# Side-chain recognition between an antibody Fv and a PepSY domain-containing protein

The target was a bacterial PepSY domain-containing protein.

Target sequence: MSLLAKWCTLIMMTAALLGGPAQAADELGKDLTSTIALLGLPCGQVVRAKRLGDNDYLATCSNKMTYRVFVNAQGRVVAQKQ

Starting Fv, numbered sequentially along each chain: VH: EVQLVESGGGLVQPGGSLRLSCAASGFTIRDYFLSWVRQAPGKGLEWVSVIDPNGRTKYADSVKGRFTISRHNSKNTLYLQMNSLRAEDTAVYYCARFTEGNTVWGQGTTVTVSS VL: DIVMTQSPSFLSASVGDRVTITCRASQGISLYLAWYQQKPGKAPKLLIYAGDTLDSGVPSRFSGSGSGTEFTLTISSLQPEDFATYYCQQLDLSLVFTFGQGTKLEIK

The predicted pose of the binder on its target:
Amino acid sequence: MSLLAKWCTLIMMTAALLGGPAQAADELGKDLTSTIALLGLPCGQVVRAKRLGDNDYLATCSNKMTYRVFVNAQGRVVAQKQ
Amino acid sequence: EVQLVESGGGLVQPGGSLRLSCAASGFTIRDYFLSWVRQAPGKGLEWVSVIDPNGRTKYADSVKGRFTISRHNSKNTLYLQMNSLRAEDTAVYYCARFTEGNTVWGQGTTVTVSS
Amino acid sequence: DIVMTQSPSFLSASVGDRVTITCRASQGISLYLAWYQQKPGKAPKLLIYAGDTLDSGVPSRFSGSGSGTEFTLTISSLQPEDFATYYCQQLDLSLVFTFGQGTKLEIK
């Protein structure tokens, strides 16, 4: 298991632990913000997050960029600019 | 084109204070993990502090309560306020942007704490 | 806190040698492991990130491997410019960065 796969697991656990959709989305947004920053991509803060599937999210950033953040076939967390 | 430039180092007496600056260019500092790392003469690298995009901060135990990391987003500048300085704080202080790949370091600024 | 221990602390080798530097974490690493090269009077330079991924512009004689608590940096054929100090670094889930104590690689 790569170190990035462990990071993705943490994001999933944070969402589950917070309960209600609004709190889960806020904590998911913070974790996605940190993830995008570690990937070296401009974002500011994630202001809206949408779950597209398991380990697959659409993040809208305060700088108006949108990223799909997901675990690729190699087990690495990546972000694709939309 | 991404650069970090530290300034504000110098000679200071024990118990004194100093503020280090780190001017960033080529990226927006609010968007990244920004960190201070120091290296005492002839010693290894020691992490000092970090601020993340959410504004969360962490400090090494050796500096907690004495040092404060902050940033000024419109100046694109990271700061380290160092209070109650001790001889063991003598080091080269680097600022760094840590990412997966493309980690950027400044050239460092020297702080000497001595009578 | 996680302690990063490098082995050896000093290594004497000749140009053309294959060398291996080991970094051991006191607890499992959850996020990020990197290797840096530092020459006297200079800032550290990133070599390897994510345990095994070569940073852009780094010569292919450098490689990283490992998992769990043990990671290695290998230089397949030492060059004169590789004599430097090498550090491993990790980031834990609490946002604390930790460096190994360093390995000084000297010419034999």
């Amino acid at each position: 298991m790569s170190l990035l796969a462990k990071w993705c697991t943490l994001i999933m656990m944070t969402a589950a632990l917070l309960g209600g959709p609004a709190q889960a989305a806020d904590e998911l947004g913070k974790d996605l913000t940190s993830t995008i920053a570690l990937l070296g991509l401009p974002c500011g803060q994630v202001v809206r997050a949408k779950r597209l599937g398991d380990n697959d999210y659409l993040a809208t950033c305060s700088n108006k960029m949108t990223y799909r953040v997901f675990v690729n076939a190699q087990g690495r967390v990546v972000a694709q600019k939309q | 084109e991404v650069q970090l430039v530290e300034s504000g180092g110098g000679l200071v007496q024990p118990g004194g204070s100093l503020r280090l600056s780190c001017a960033a260019s080529g990226f927006t500092i609010r968007d990244y993990f920004l960190s201070w790392v120091r290296q005492a003469p002839g010693k290894g690298l020691e992490w000092v502090s970090v601020i993340d995009p959410n504004g969360r901060t962490k400090y090494a135990d050796s500096v907690k309560g004495r040092f404060t990391i902050s940033r000024h987003n419109s100046k694109n500048t990271l700061y380290l306020q160092m209070n109650s300085l001790r001889a063991e704080d003598t080091a080269v202080y680097y600022c760094a942007r840590f990412t997966e790949g493309n980690t950027v370091w400044g050239q460092g600024t020297t702080v000497t704490v001595s009578s | 806190d996680i302690v990063m221990t490098q082995s050896p602390s000093f290594l004497s080798a000749s140009v053309g040698d294959r060398v291996t530097i080991t970094c051991r974490a006191s607890q499992g690493i959850s996020l990020y492991l990197a290797w840096y090269q530092q020459k006297p009077g200079k800032a550290p330079k990133l070599l390897i990130y994510a345990g095994d991924t070569l940073d852009s512009g780094v010569p292919s004689r450098f490689s990283g491997s490992g998992s769990g608590t043990e990671f290695t940096l290998t230089i397949s054929s030492l060059q004169p410019e590789d004599f430097a100090t090498y550090y491993c670094q990790q980031l834990d889930l609490s946002l604390v960065f930790t460096f190994g104590q360093g390995t000084k690689l000297e010419i034999k």

All structures and binding effects described here were predicted by computation, not measured in the laboratory.

## The light-chain loops CDR-L1 and CDR-L3

In the first trial, VL Y32→F in CDR-L1 left predicted binding about the same. The tyrosine had only grazed target L3, whereas the phenylalanine, lacking the hydroxyl, packed against target L38. An aromatic ring is a natural partner for leucine, but this pairing brought no evident advantage, and the starting design remained the parent sequence.

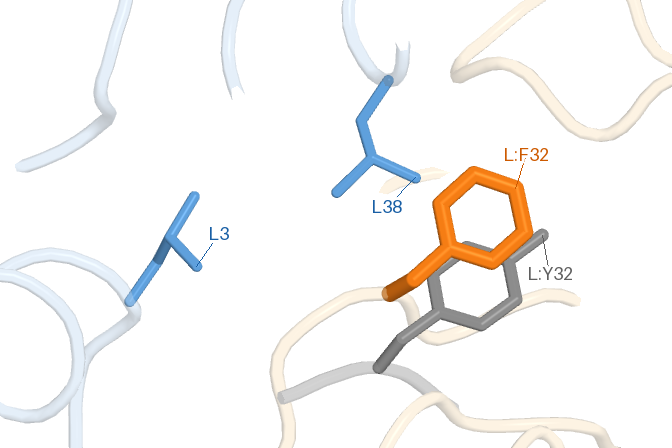
VL Y32→F, with the old side chain in gray, the new one in orange, and target L3 and L38 in blue. Only one of the repeated predictions is pictured each time, with dashes for its possible hydrogen bonds; the discussion ignores those that don't recur across predictions.

The second trial, VL L93→D in CDR-L3, gave a better predicted binder. The leucine had rested on target L10, while the aspartate only brushed target M1 and S2. The whole pose shifted, however: VH R30 gained a hydrogen bond to target Q45, and VL L31 packed against target R76, although VH R56 came close to the like charge of target K6. The benefit may therefore have come from the rearrangement more than from the aspartate's own contacts. The substitution was carried forward.

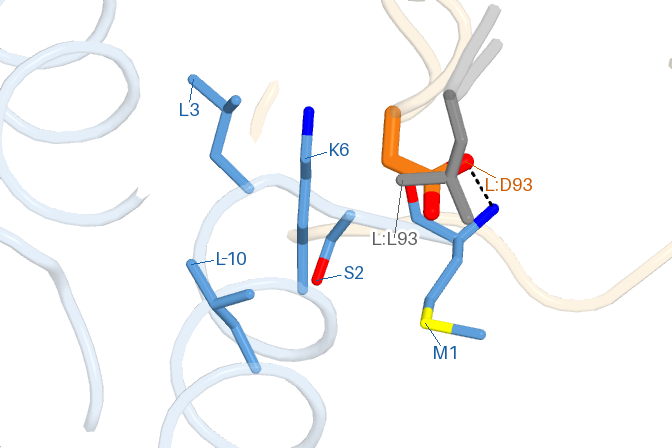
VL L93→D beside target M1, S2, L3, K6 and L10.

## The heavy chain along target T33 to G40

VH P53→N in CDR-H2, the third trial, was expected to reduce affinity sharply. The proline had packed on target T33 and A37, about one helical turn apart, but the asparagine variant could not be placed on the target with confidence. Proline offers a compact nonpolar surface and restrains its own backbone, and a flexible polar residue may have sacrificed both advantages.

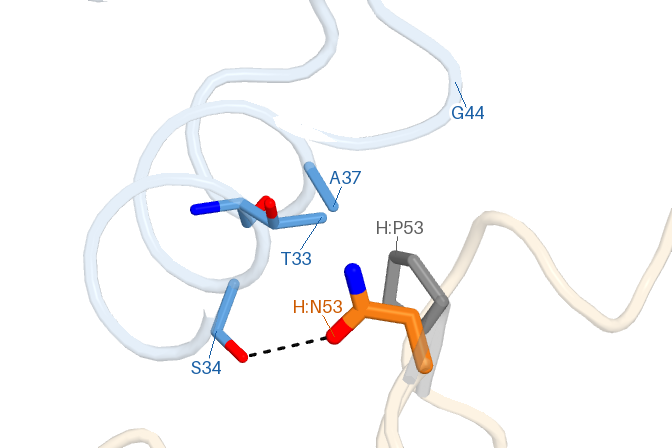
VH P53→N with target T33, S34, A37 and G44.

In the fourth trial, VH T99→H in CDR-H3 made a far poorer predicted binder than the parent sequence. The threonine had lain against target G40, just past the end of the helix, and no reliable pose emerged with histidine. Because glycine lets a partner approach the backbone closely, there may have been too little room for an imidazole ring.

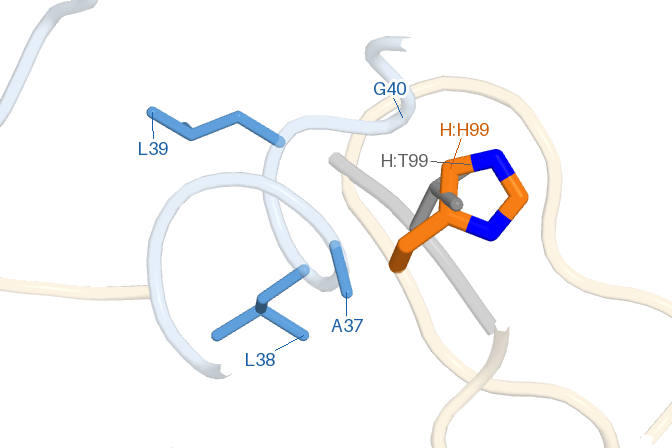
VH T99→H with target A37, L38, L39 and G40.

The fifth trial, VH D52→T in CDR-H2, was expected to hurt binding severely. The aspartate had formed a hydrogen bond to target S34, and the threonine variant had no dependable placement. Threonine can also form hydrogen bonds, but it is uncharged and branches next to the backbone. The change in shape or charge may have disturbed the loop, so the penalty could not be assigned to the hydrogen bond alone. The parent sequence kept VH D52, P53 and T99.

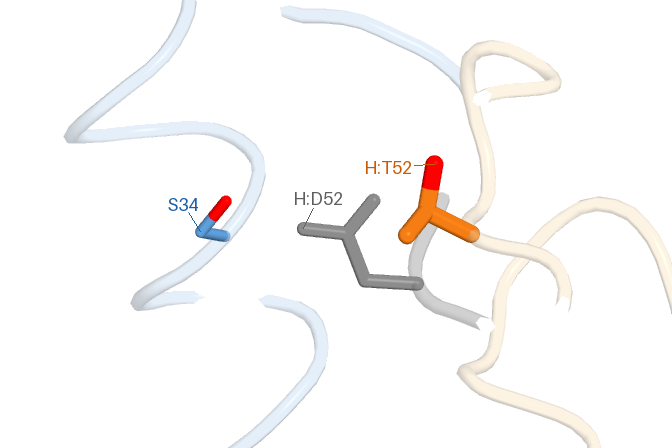
VH D52→T beside target S34.

## The light chain near target L38 and R76

VL L91→G in CDR-L3 made little difference to predicted affinity in the sixth trial and was not retained. The leucine's contact with target L38 was already marginal in the parent sequence, and glycine made no lasting contact. Its neighbor VL D92 gained a hydrogen bond to target S2. Either the leucine contributed little in this pose, or the new bond offset its removal.

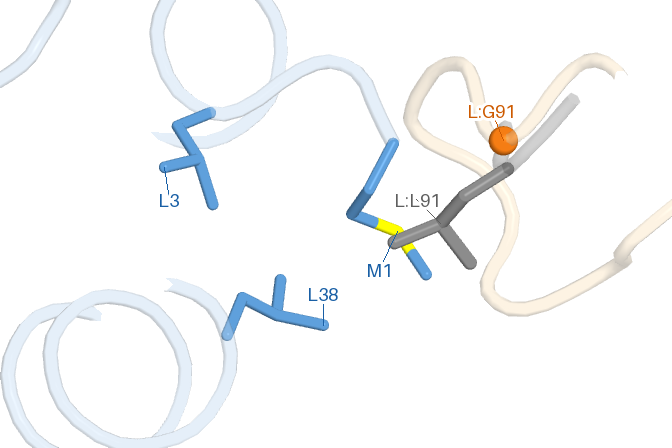
VL L91→G with target M1, L3 and L38.

The seventh trial, VL S30→F in CDR-L1, was expected neither to help nor to hurt. The serine had lightly touched target S2, whereas the phenylalanine packed on target G75 and R76. Elsewhere, VH Y32 gained packing with target L41 and VL Y32 with target L4, but VH D52 lost its hydrogen bond to target S34 and VH P53 its contact with target T33. Gains and losses apparently balanced, and the serine stayed.

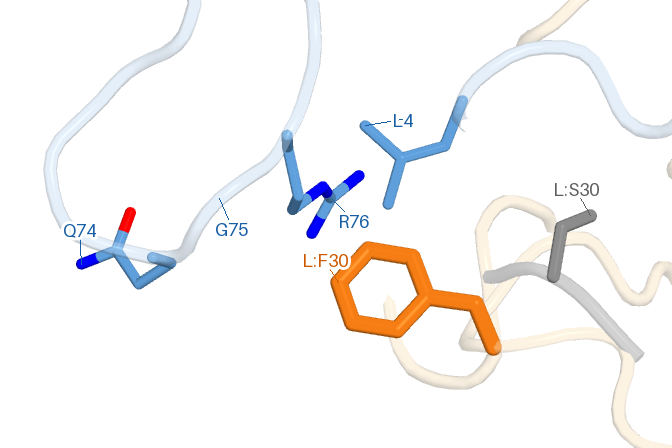
VL S30→F with target L4, Q74, G75 and R76, the old binder superimposed on the new pose.

## CDR-H2 and the face of the target helix

In the eighth trial, VH N54→Y produced a poorer predicted binder and was discarded. The asparagine had packed on target K30 and formed hydrogen bonds to that residue's backbone and to target S34. The tyrosine instead packed on target K30, T33 and Q45 and formed a hydrogen bond to the backbone of target V46. VL D93 gained a backbone hydrogen bond to target K6, while VH R30 lost its bond to target Q45. The ring's broader reach seemingly did not repay the polar contacts it displaced.

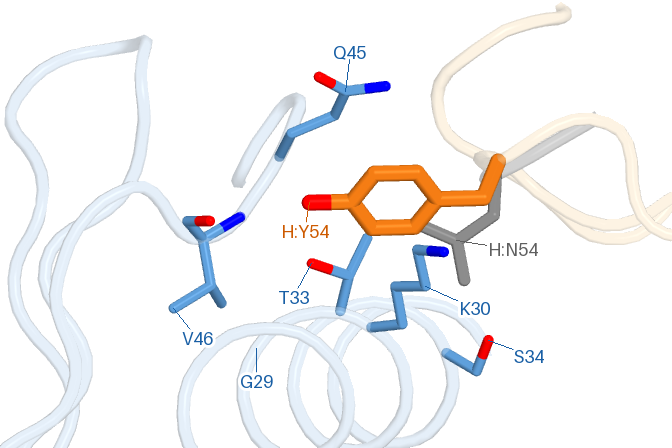
VH N54→Y with target K30, T33, S34, Q45 and V46.

VH P53→S, the ninth trial, was expected to reduce affinity greatly. Where the proline had fitted against target T33 and A37, serine yielded no trustworthy complex. Since serine is small, crowding was an unlikely cause, and the loss of the ring's rigidity or nonpolar surface was more plausible. The proline was retained.

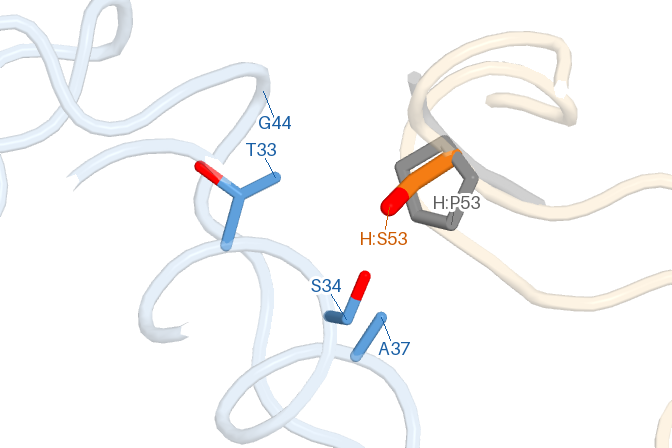
VH P53→S beside target T33, S34, A37 and G44.

## CDR-L1 and the heavy-chain packing sites

The tenth trial, VL L31→G in CDR-L1, gave a predicted binder on a par with the parent sequence and was not adopted. The leucine had packed on target G75 and R76. Glycine held no steady contact, although VH Y32 picked up packing with target L41. A hydrophobic side chain at VL position 31 thus appeared dispensable.

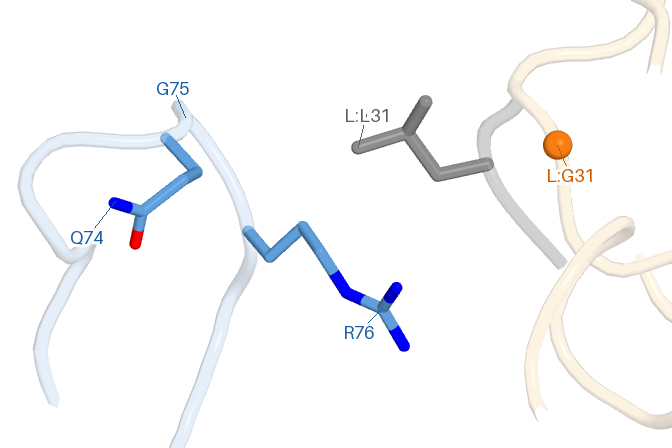
VL L31→G with target Q74, G75 and R76.

In the eleventh trial, VH T99→I was expected to hurt binding badly. The threonine's packing on target G40 gave way to a complex too uncertain to interpret. Isoleucine preserves threonine's branching but replaces its hydroxyl with an ethyl group, so branching alone did not suffice. Small size, polarity or both probably mattered, and the threonine stayed.

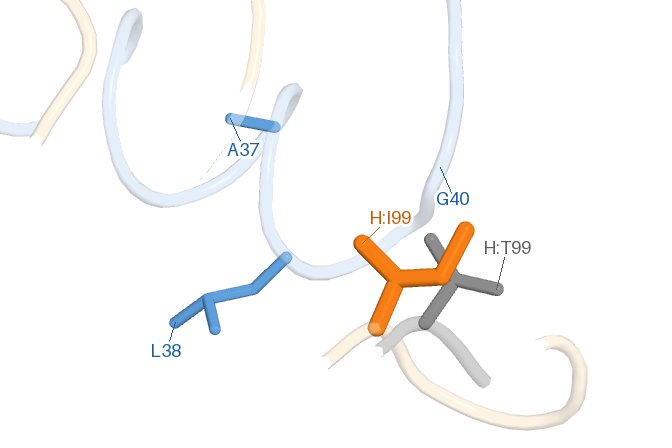
VH T99→I with target A37, L38 and G40.

VH P53→F made a much poorer predicted binder in the twelfth trial and was set aside. No convincing pose replaced the one in which proline met target T33 and A37. Nonpolar character alone was evidently insufficient. Together with the asparagine and serine results, this suggested a need for proline's particular shape or backbone restraint.

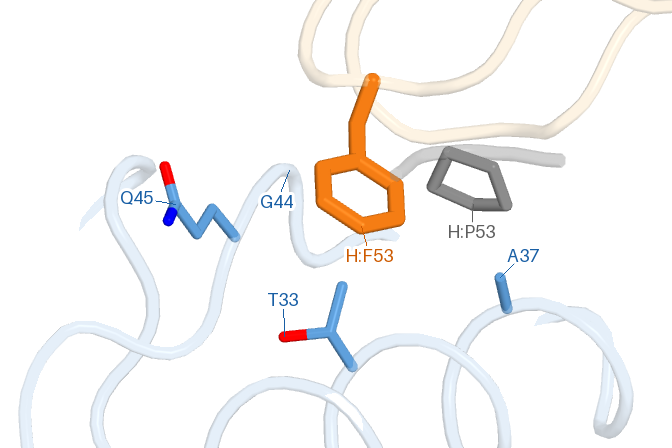
VH P53→F with target T33, A37, G44 and Q45.

## The light chain opposite target R76

The thirteenth trial, VL L31→E, was expected to enhance affinity. Like the leucine, the glutamate packed on target R76, a strand residue, and although it gave up target G75, it added a salt bridge to the arginine. VH Y32 gained packing with target L41, and VL D92 gained a hydrogen bond to the backbone of target L3. VH D52 lost its bond to target S34, which was therefore probably not essential in itself. The glycine variant had gained the same target L41 contact without benefit, making charge pairing a likelier explanation. VL E31 entered the parent sequence.

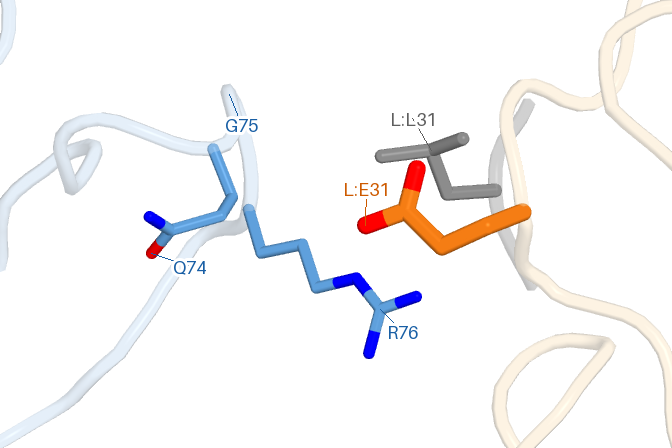
VL L31→E beside target Q74, G75 and R76.

In the fourteenth trial, VL E31→D gave a poorer predicted binder. The aspartate retained both the packing and the salt bridge with target R76, and VH E100 gained a salt bridge to the same arginine. However, VL D52 in CDR-L2 lost its own bridge to target R76, and VL D92 lost its bond to the target L3 backbone. Shortening the side chain by a methylene may have preserved its ion pair at the expense of the surrounding network. Glutamate was kept.

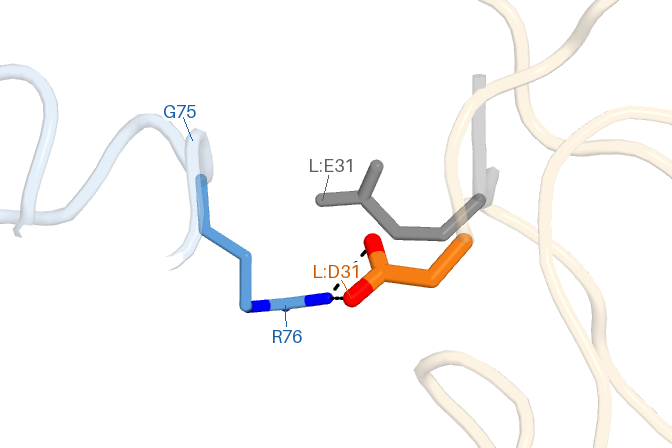
VL E31→D with target G75 and R76.

## The heavy chain around target A37, G40 and L41

VH T99→L, the fifteenth trial, was expected to reduce affinity steeply and was not kept. In this parent sequence the threonine packed on target L38 as well as G40, whereas the leucine variant found no credible pose. Histidine, isoleucine and leucine differ in shape, but all are larger than threonine and lack its hydroxyl. Either feature could have accounted for their shared outcome.

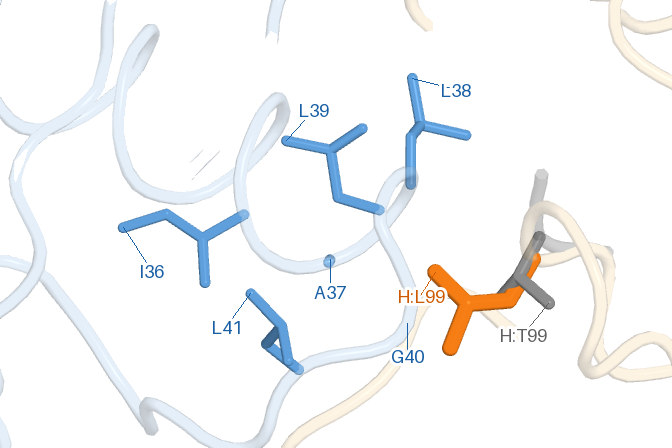
VH T99→L with target I36 through L41, the variant superimposed on the earlier design's pose.

The sixteenth trial repeated VH P53→F, now in the parent sequence carrying VL E31, and the result was a far poorer predicted binder. The proline here packed only on target A37, yet its replacement again left the complex unresolved. This dependence despite a smaller footprint was consistent with a role in shaping CDR-H2. The proline remained.

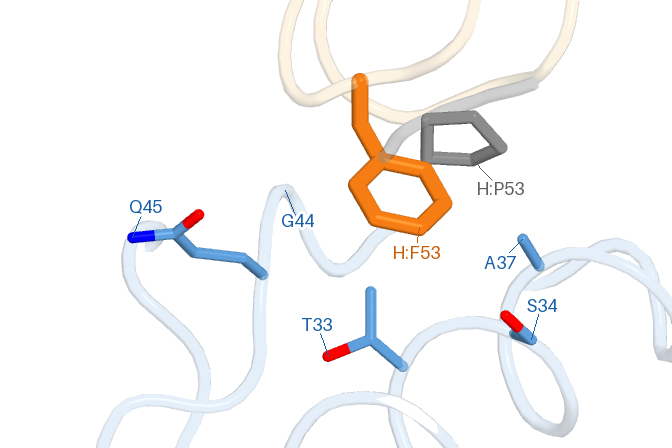
VH P53→F beside target T33, S34, A37, G44 and Q45.

In the seventeenth trial, VH Y32→F in CDR-H1 was expected to help binding. The tyrosine had packed on target G40 and L41, and the phenylalanine kept these contacts while also reaching target A37. Removing the hydroxyl probably let the ring settle more closely on this largely nonpolar patch, outweighing the loss of the hydrogen bond from VL D92 to the target L3 backbone. The substitution was carried forward.

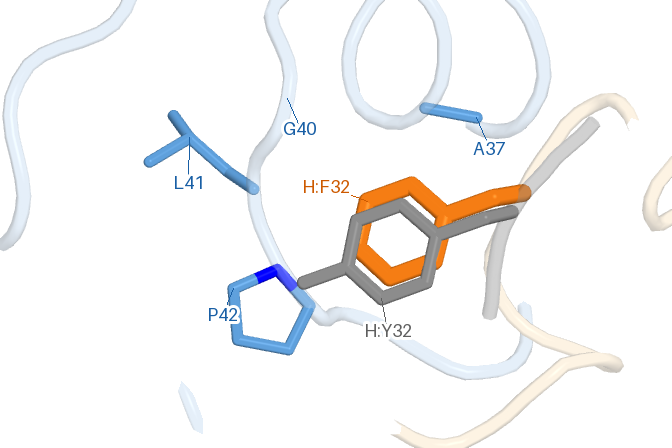
VH Y32→F with target A37, G40, L41 and P42.

## The interface as a whole

The best design carried VH Y32→F + VL L31→E + VL L93→D. It was a far better predicted binder than the starting Fv, although its interface was modelled with only moderate confidence.

Final sequence: VH: EVQLVESGGGLVQPGGSLRLSCAASGFTIRDFFLSWVRQAPGKGLEWVSVIDPNGRTKYADSVKGRFTISRHNSKNTLYLQMNSLRAEDTAVYYCARFTEGNTVWGQGTTVTVSS VL: DIVMTQSPSFLSASVGDRVTITCRASQGISEYLAWYQQKPGKAPKLLIYAGDTLDSGVPSRFSGSGSGTEFTLTISSLQPEDFATYYCQQLDDSLVFTFGQGTKLEIK

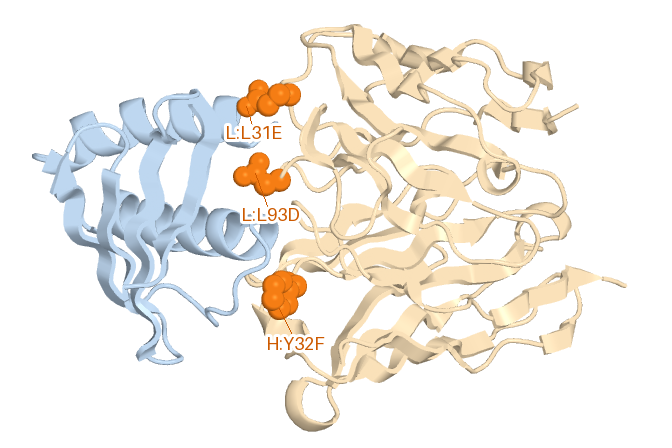
The whole final complex, with the target in pale blue, the binder in pale orange, and the side chains that differ from the start as orange spheres.

On the target helix and the loop after it, the predictions favored a closely fitted heavy chain. Aromatic rings supplied much of the packing, with VH F32 on target A37, G40 and L41 and VH F33 on target S34, A37 and L38. Compact residues sat alongside them: VH P53 against target T33 and A37, and VH T99 against target G40. The small amide of VH N54 formed hydrogen bonds to target K30 and S34. Further hydrogen bonds joined VH R30 to target Q45, VH D31 to the target G44 backbone, and the VH E100 backbone to that of target L38, although these binder positions, like VH F33, were never varied.

In the light chain, the predictions favored acidic residues facing the target's basic ones. In the final model, VL D93 formed a salt bridge with target K6, and VL D52 with target R76. Glutamate was preferred at VL position 31, though its own bridge to target R76 was not among the final model's main contacts. Adding a ring at VL position 30, removing the hydroxyl at VL position 32, or trimming VL position 31 or 91 to glycine brought no predicted gain.

The changes most strongly disfavored were replacing VH P53, putting a larger side chain at VH T99, and exchanging VH D52 for threonine. Tyrosine at VH position 54 and the shorter acid at VL position 31 were also expected to hurt, even though both variants formed new contacts.